Biochemist: A lone tyrosine sits among the helices and loops of the site on our target, a globin domain-containing protein from Alphaproteobacteria.

The target sequence is MSAVETTINPIEECLERIAEIHGDPTDLVYQRLFAKHPEMRELFLLDRDNSVKGNMLAQVIECFLDFTGDKHYATSLIATEKINHDQIGVPPETFETFFITVVETFREILGEHWTDHDERTWTNLIADLSKAVAQQ

The starting minibinder is SPDEEYIMEATFDVGDYTFVVDVYYLPRLDLYAGLLDVSRKDSDEPLPQFLVYFRLDDDDDDDDDDEIRERILERVRLHPELKADVLANR

Predicted complex (target, then binder):
Amino acid sequence: MSAVETTINPIEECLERIAEIHGDPTDLVYQRLFAKHPEMRELFLLDRDNSVKGNMLAQVIECFLDFTGDKHYATSLIATEKINHDQIGVPPETFETFFITVVETFREILGEHWTDHDERTWTNLIADLSKAVAQQ
Amino acid sequence: SPDEEYIMEATFDVGDYTFVVDVYYLPRLDLYAGLLDVSRKDSDEPLPQFLVYFRLDDDDDDDDDDEIRERILERVRLHPELKADVLANR
């Protein structure tokens, strides 16, 4: 059996390894985010059971997966969230900050199991997503 | 607490969903926040909480409760996770 069904999405494959090695990365993502940007804690003051944080990360992960293919969900999400952020004064660079924080967390979780292929895959995805955010 | 001020509870029916919203004012951000519990009208399956933020017009002080309700409904309609097709896929 060779690489039949070789078309597993490399983002999806990486996420499967994250789940196997660590499980739910939500707490680590937000710990990293708030360590780098403590001012962002206040946007989550009311999320006492972490369900909003978990939901937002799941939404972003779905955005990552969609952006490797169709992009309809990802494009719609970015457009809507830019409007919502602008209406409350959240700067647009916040998207890229969160995307980068997620990838840094994944890199930390995988450690020595993070491959050069993973690095290229995620770096290209973030660049493409950041360009899409800027064009909206 | 000085970090948050509870304002009100609001309940909305939108399509097949009921939203129960606790509204707070966050002085440090100068924003209102709605903490949403969502349920499908004929289901006991829990959905996670959602959070919306909004501002009020400075010159609309007399009818804050009505304006708050309107802003919550606007944010619910535009929230990417609360669109009917997204909720149906949860």

What kind of evidence do we have?

Structural biologist: Structures and outcomes alike are predictions, with no measured affinities behind them. Residues belong to the binder unless I say target.

Biochemist: What comes of the first step, D63L with V86F?

Structural biologist: It ties with the start by the score, so neither mutation stays. Loop position 63 has no stable target contact either way. On the helix, Phe86 reaches target Tyr73, which valine does not, but Arg90 loses its hydrogen bond to target Asn55.

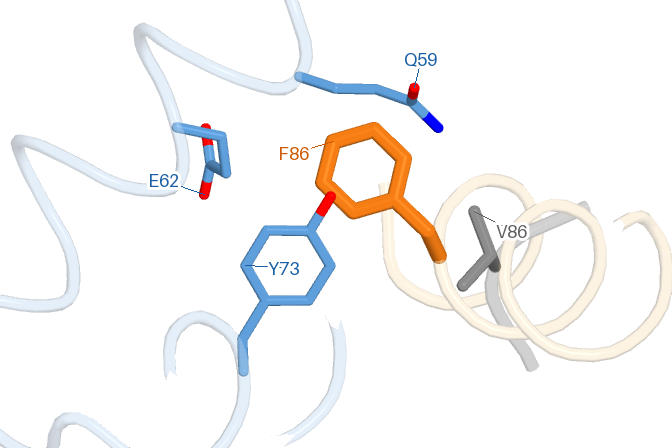
V86F near target Gln59, Glu62 and Tyr73, with the old side chain gray, the new orange and target residues blue. Dashes in these pictures mark polar contacts in a single prediction; the text counts only contacts that most of the models share.

Biochemist: And Q49S with F50Y?

Structural biologist: Level again. Loop residue Ser49 gains a backbone hydrogen bond to target Asn55 while Arg90 loses its own bond there. Either ring at strand position 50 only grazes the target.

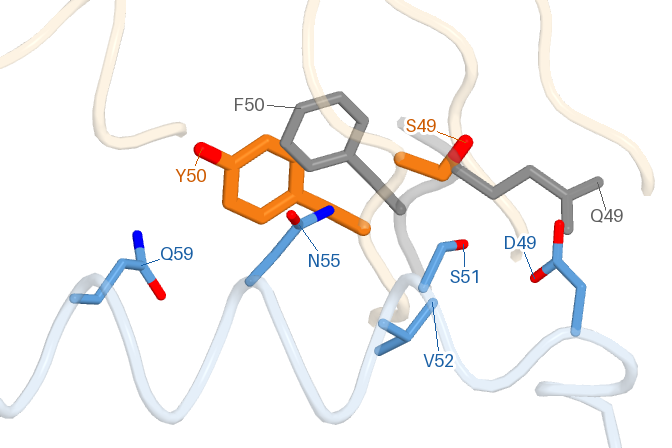
Q49S and F50Y near target Val52, Asn55 and Gln59.

Biochemist: What about R28K, L31I and H79N?

Structural biologist: The score is about unchanged. Lys28 keeps a loop's salt bridge to target Glu42, strand residue Ile31 still meets target Ile88, and helix position 79 stays peripheral. Arg55 loses its hydrogen bond to the target backbone.

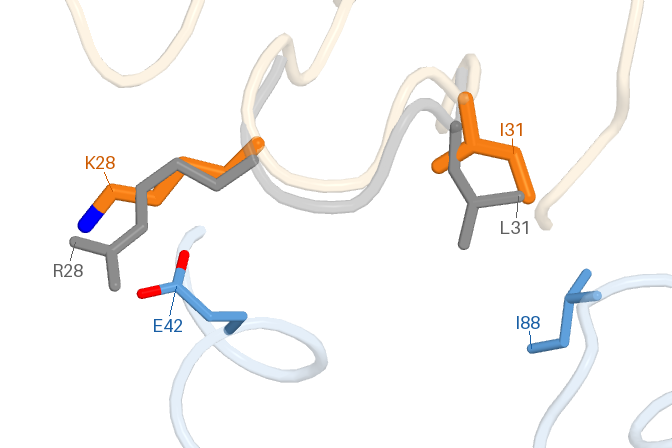
R28K and L31I with target Glu42 and Ile88.

Biochemist: Q49R, P80L and V86F together?

Structural biologist: That is superior by the score and becomes the current lead. Leu80 gives up proline's contacts with target Leu77, Thr80 and Glu81, while Phe86 lies against target Tyr73, Ser76 and Leu77. His79 gains hydrogen bonds to target Asn84 and Gln87; Arg49 only skims the surface. Removing proline may let the ring settle more fully, though no mutation is isolated.

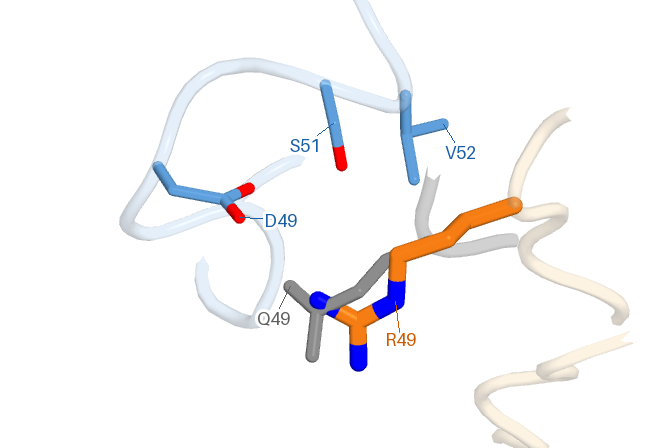
Q49R beside target Asp49, Ser51 and Val52.

Biochemist: On that lead, L35I and R49L?

Structural biologist: Inferior by the score. Strand residue Ile35 gains contact with target Leu46, and Leu49 with target Ser51, but Leu51 leaves target Leu46. Arginine may better suit the acidic target Asp49 nearby.

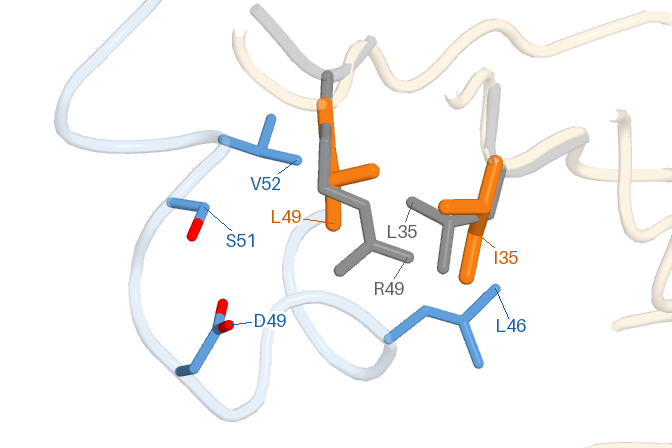
R49L and L35I near target Leu46, Asp49 and Ser51.

Biochemist: Y24F, R49Y and F54L?

Structural biologist: Also inferior by the score, and the contacts don't explain it. Strand position 24 still rests on target Leu46, while positions 49 and 54 remain marginal.

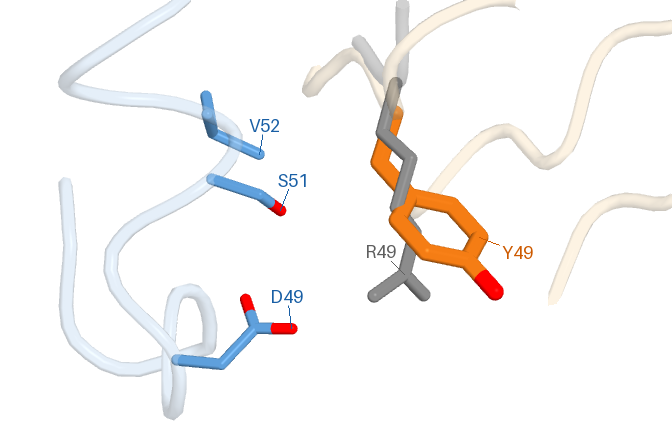
R49Y beside target Asp49, Ser51 and Val52.

Biochemist: How do Y24D and R28Y fare?

Structural biologist: They score on a par with the current lead, which stays. Asp24 still meets target Leu46, but Tyr28 gives up the salt bridge to target Glu42, and His79 loses its hydrogen bonds. New packing, including Leu82 on target Tyr73, may compensate.

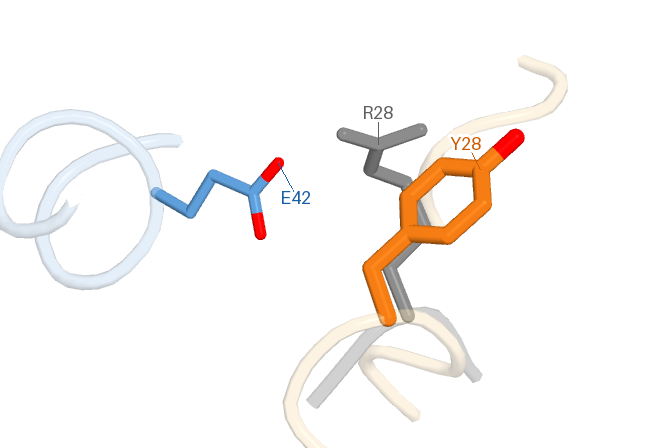
R28Y beside target Glu42.

Biochemist: E4N with R75E?

Structural biologist: By the score, that pair is inferior. Loop residue Glu4 lies against target Leu46 and pairs with target Arg48; neutral asparagine loses the salt bridge and most of the packing. Helix position 75 has little contact to lose, so Glu4 seems the likelier explanation.

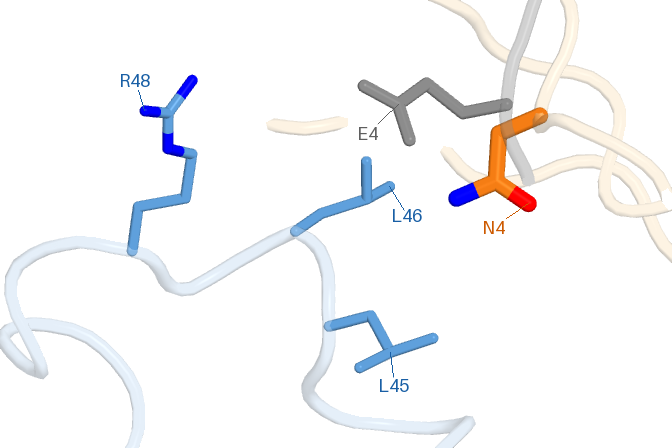
E4N near target Leu45, Leu46 and Arg48.

Biochemist: R28D, R55A and R75Y?

Structural biologist: This step is inferior by the score. Asp28 puts a negative charge beside target Glu42, and Ala55 loses a loop's hydrogen bond to the backbone of target Ile88. Either could hurt. Tyr75 merely brushes target Asn84.

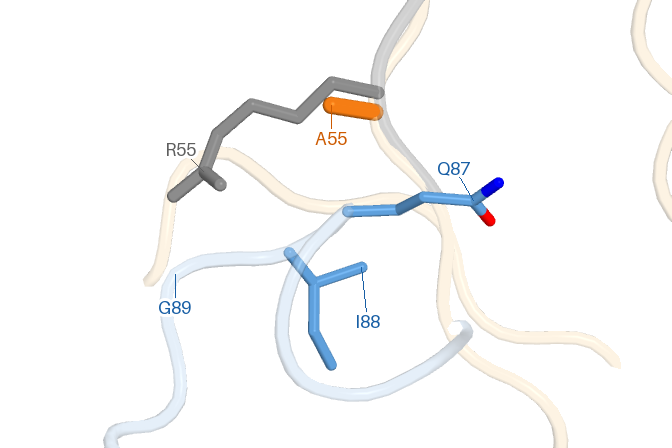
R55A near target Gln87, Ile88 and Gly89.

Biochemist: What about L31I with D60A?

Structural biologist: Superior by the score, so both carry forward. Ile31 still contacts target Ile88, and loop position 60 makes no lasting contact. His79 loses its bond to target Asn84, but that residue now takes backbone hydrogen bonds from Leu51 and Tyr53 and packing from Val52. Beta-branched isoleucine suits strands and may help seat the sheet, though it brings no gain in the third step's combination.

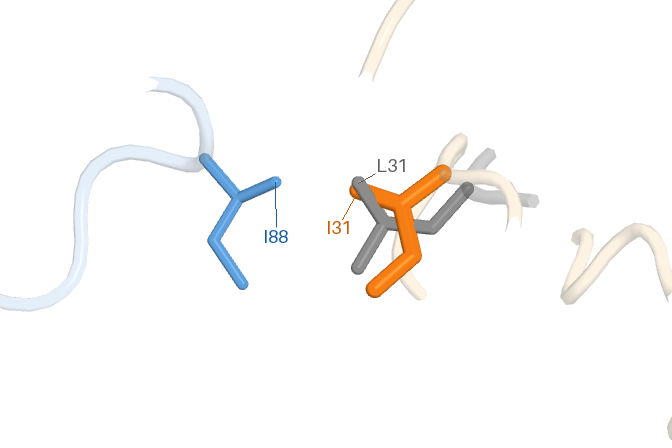
L31I beside target Ile88.

Biochemist: Y24L and K83Y?

Structural biologist: They are inferior by the score. Helix residue Tyr83 goes beyond lysine's light touch, meeting target Thr80 and hydrogen bonding to target Glu81 and Asn84. Leu24 keeps target Leu46, but Glu4 and Leu26 lose it, which may outweigh those gains.

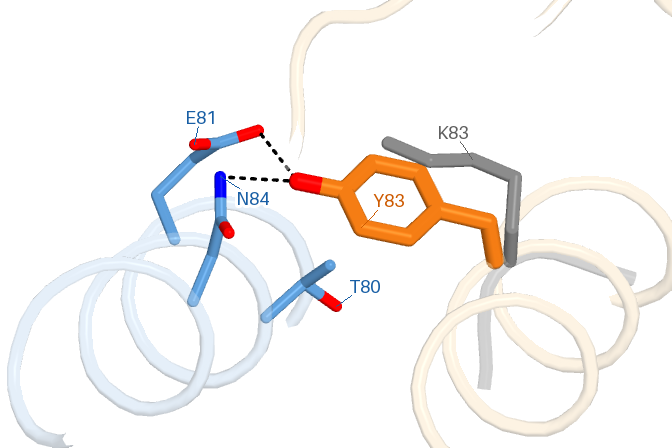
K83Y near target Thr80, Glu81 and Asn84.

Biochemist: R28N with R49K?

Structural biologist: A tie by the score, so neither is kept. Lys49 preserves the salt bridge that arginine now makes with target Asp49. Asn28 loses the one to target Glu42, suggesting that bridge is dispensable.

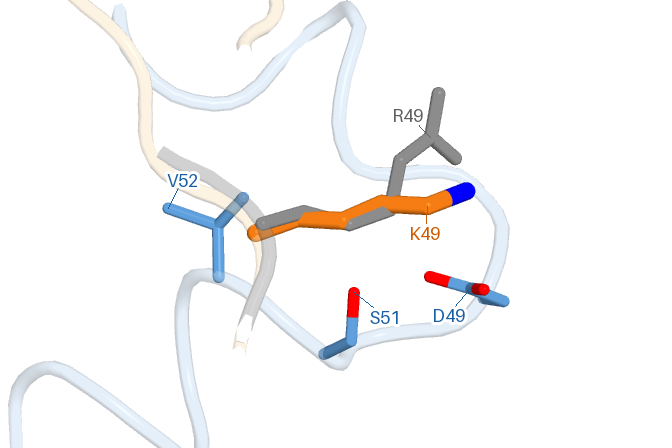
R49K beside target Asp49, Ser51 and Val52.

Biochemist: Y53E and F86G?

Structural biologist: The result is inferior by the score. Strand residue Tyr53 spans target Leu43, Asn84, His85 and Ile88, whereas glutamate keeps only the last. Glycine has no side chain to replace Phe86 against the target helix. Both losses plausibly matter.

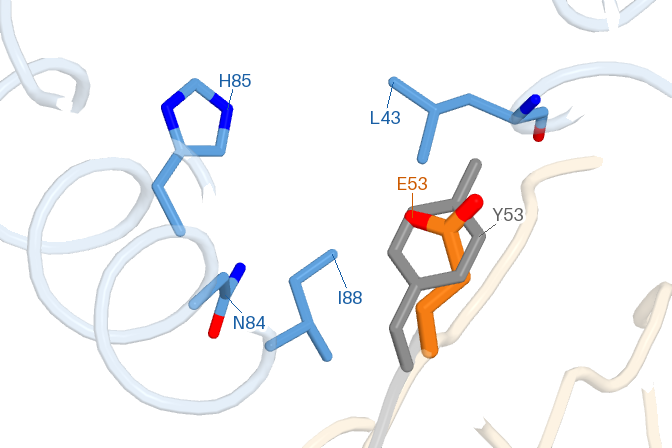
Y53E among target Leu43, Asn84, His85 and Ile88.

Biochemist: And I31L with K83Q?

Structural biologist: Inferior by the score. Leu31 still meets target Ile88, but residues 51 to 53 lose backbone bonds and packing at target Asn84. That fits a role for isoleucine in seating the sheet, although Gln83 also drifts from the target.

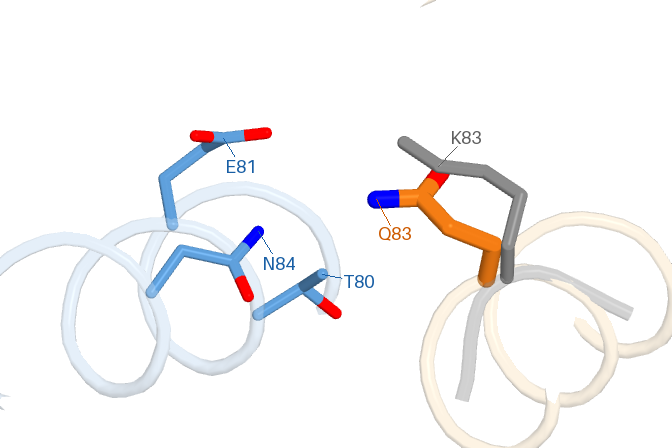
K83Q with target Thr80, Glu81 and Asn84.

Biochemist: R28N, H79D and F86Q?

Structural biologist: That variant is far inferior by the score. Asn28 hydrogen bonds to target Glu42, but Asp79 loses histidine's hold on target Asn84 and Gln87, and Gln86 only skims the patch phenylalanine covers. A polar amide probably suits target Tyr73 and Leu77 poorly, though its share of the drop is unclear.

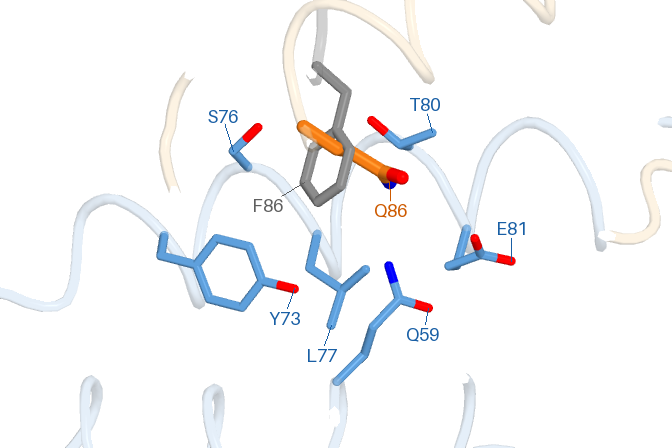
F86Q near target Tyr73, Ser76 and Leu77.

Biochemist: L26M with R49I?

Structural biologist: By the score, it is inferior. Strand position 26 shifts from target Leu46 to target Leu45, and Ile49 loses the salt bridge to target Asp49. Each hydrophobic replacement of Arg49 accompanies a decline, though never as the sole mutation.

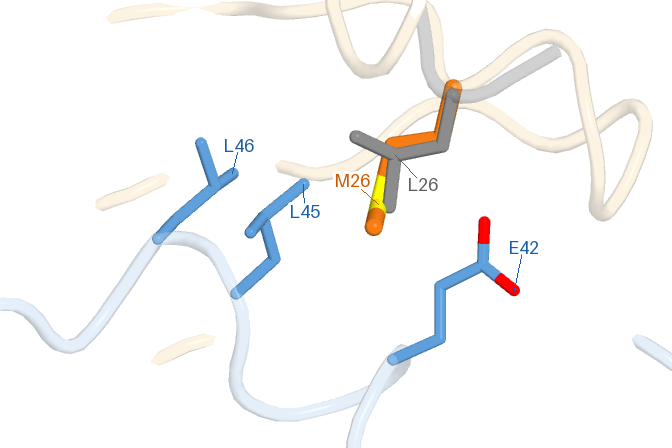
L26M near target Glu42, Leu45 and Leu46.

Biochemist: R28K and F50D?

Structural biologist: Superior by the score, making this the current lead. Lys28 keeps the bridge to target Glu42, while Asp50 replaces a scarcely engaged ring and sits near target Glu81, a like charge. Those contacts don't explain the gain. Arg49's new packing on target Ser51 and backbone bond to target Asn55 may contribute.

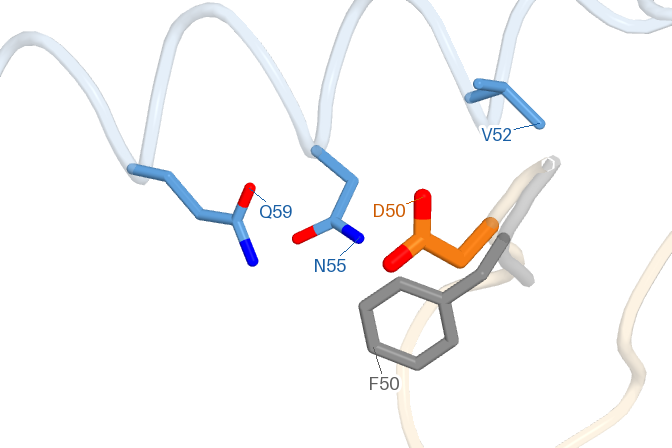
F50D near target Val52, Asn55 and Gln59.

Biochemist: V52N with F86M?

Structural biologist: Far inferior by the score. The binder cannot be placed reliably, so its new contacts are unknown. Disturbing Val52 on target Asn84 and Phe86 around target Tyr73 may loosen two anchors at once.

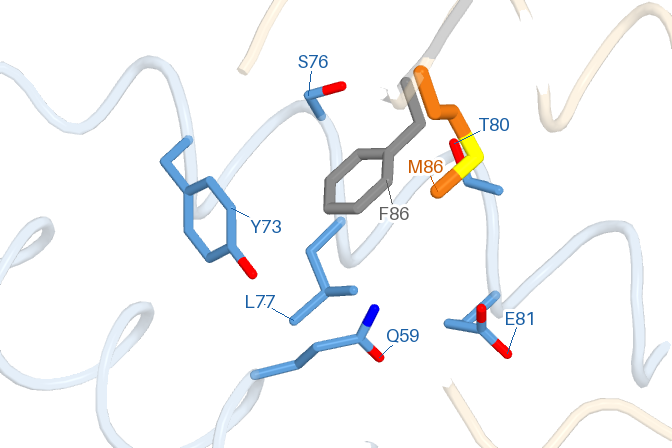
F86M laid onto the earlier design's pose, near target Tyr73, Ser76 and Leu77.

Biochemist: P48D and Y53F?

Structural biologist: They come out inferior by the score. Loop residue Asp48 loses proline's packing on target Asn55. Phe53 still meets target Leu43 and Ile88, but lacks the hydroxyl to bond to the former's backbone, and the strand's backbone bonds to target Asn84 disappear. Either mutation could be responsible.

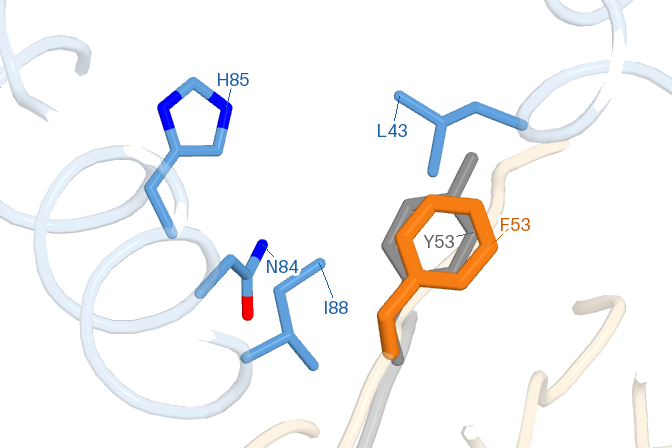
Y53F among target Leu43, Asn84, His85 and Ile88.

Biochemist: Which design is best overall?

Structural biologist: The one carrying R28K, L31I, Q49R, F50D, D60A, P80L and V86F. It is far superior to the start by the score, with a confidently predicted interface.

Its sequence is SPDEEYIMEATFDVGDYTFVVDVYYLPKLDIYAGLLDVSRKDSDEPLPRDLVYFRLDDDADDDDDDEIRERILERVRLHLELKADFLANR

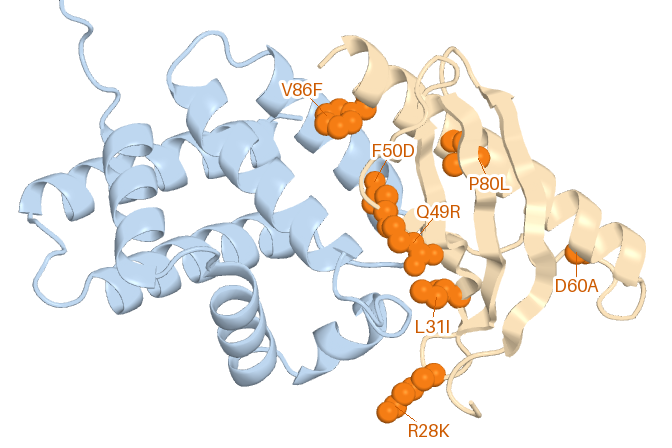
The final complex, target pale blue and binder pale orange, with side chains that differ from the start as orange spheres.

Biochemist: So what does this target want from a binder?

Structural biologist: The predictions favor two aromatic anchors: Phe86, in company with Leu80, against target Tyr73, Ser76 and Leu77, and Tyr53 against target Leu43 and Ile88. They favor strand residues 51 to 53 lying along target Asn84, with isoleucine at 31, and nonpolar packing around target Leu46. In the loops, they favor acidic Glu4 facing target Arg48, a basic residue at 49, and Arg55 bonding to the target backbone. Position 28 tolerates several side chains.

They argue against small or polar replacements for the anchors, hydrophobic residues at 49, and an acid facing target Glu42. Because the mutations come in groups, each preference remains an inference.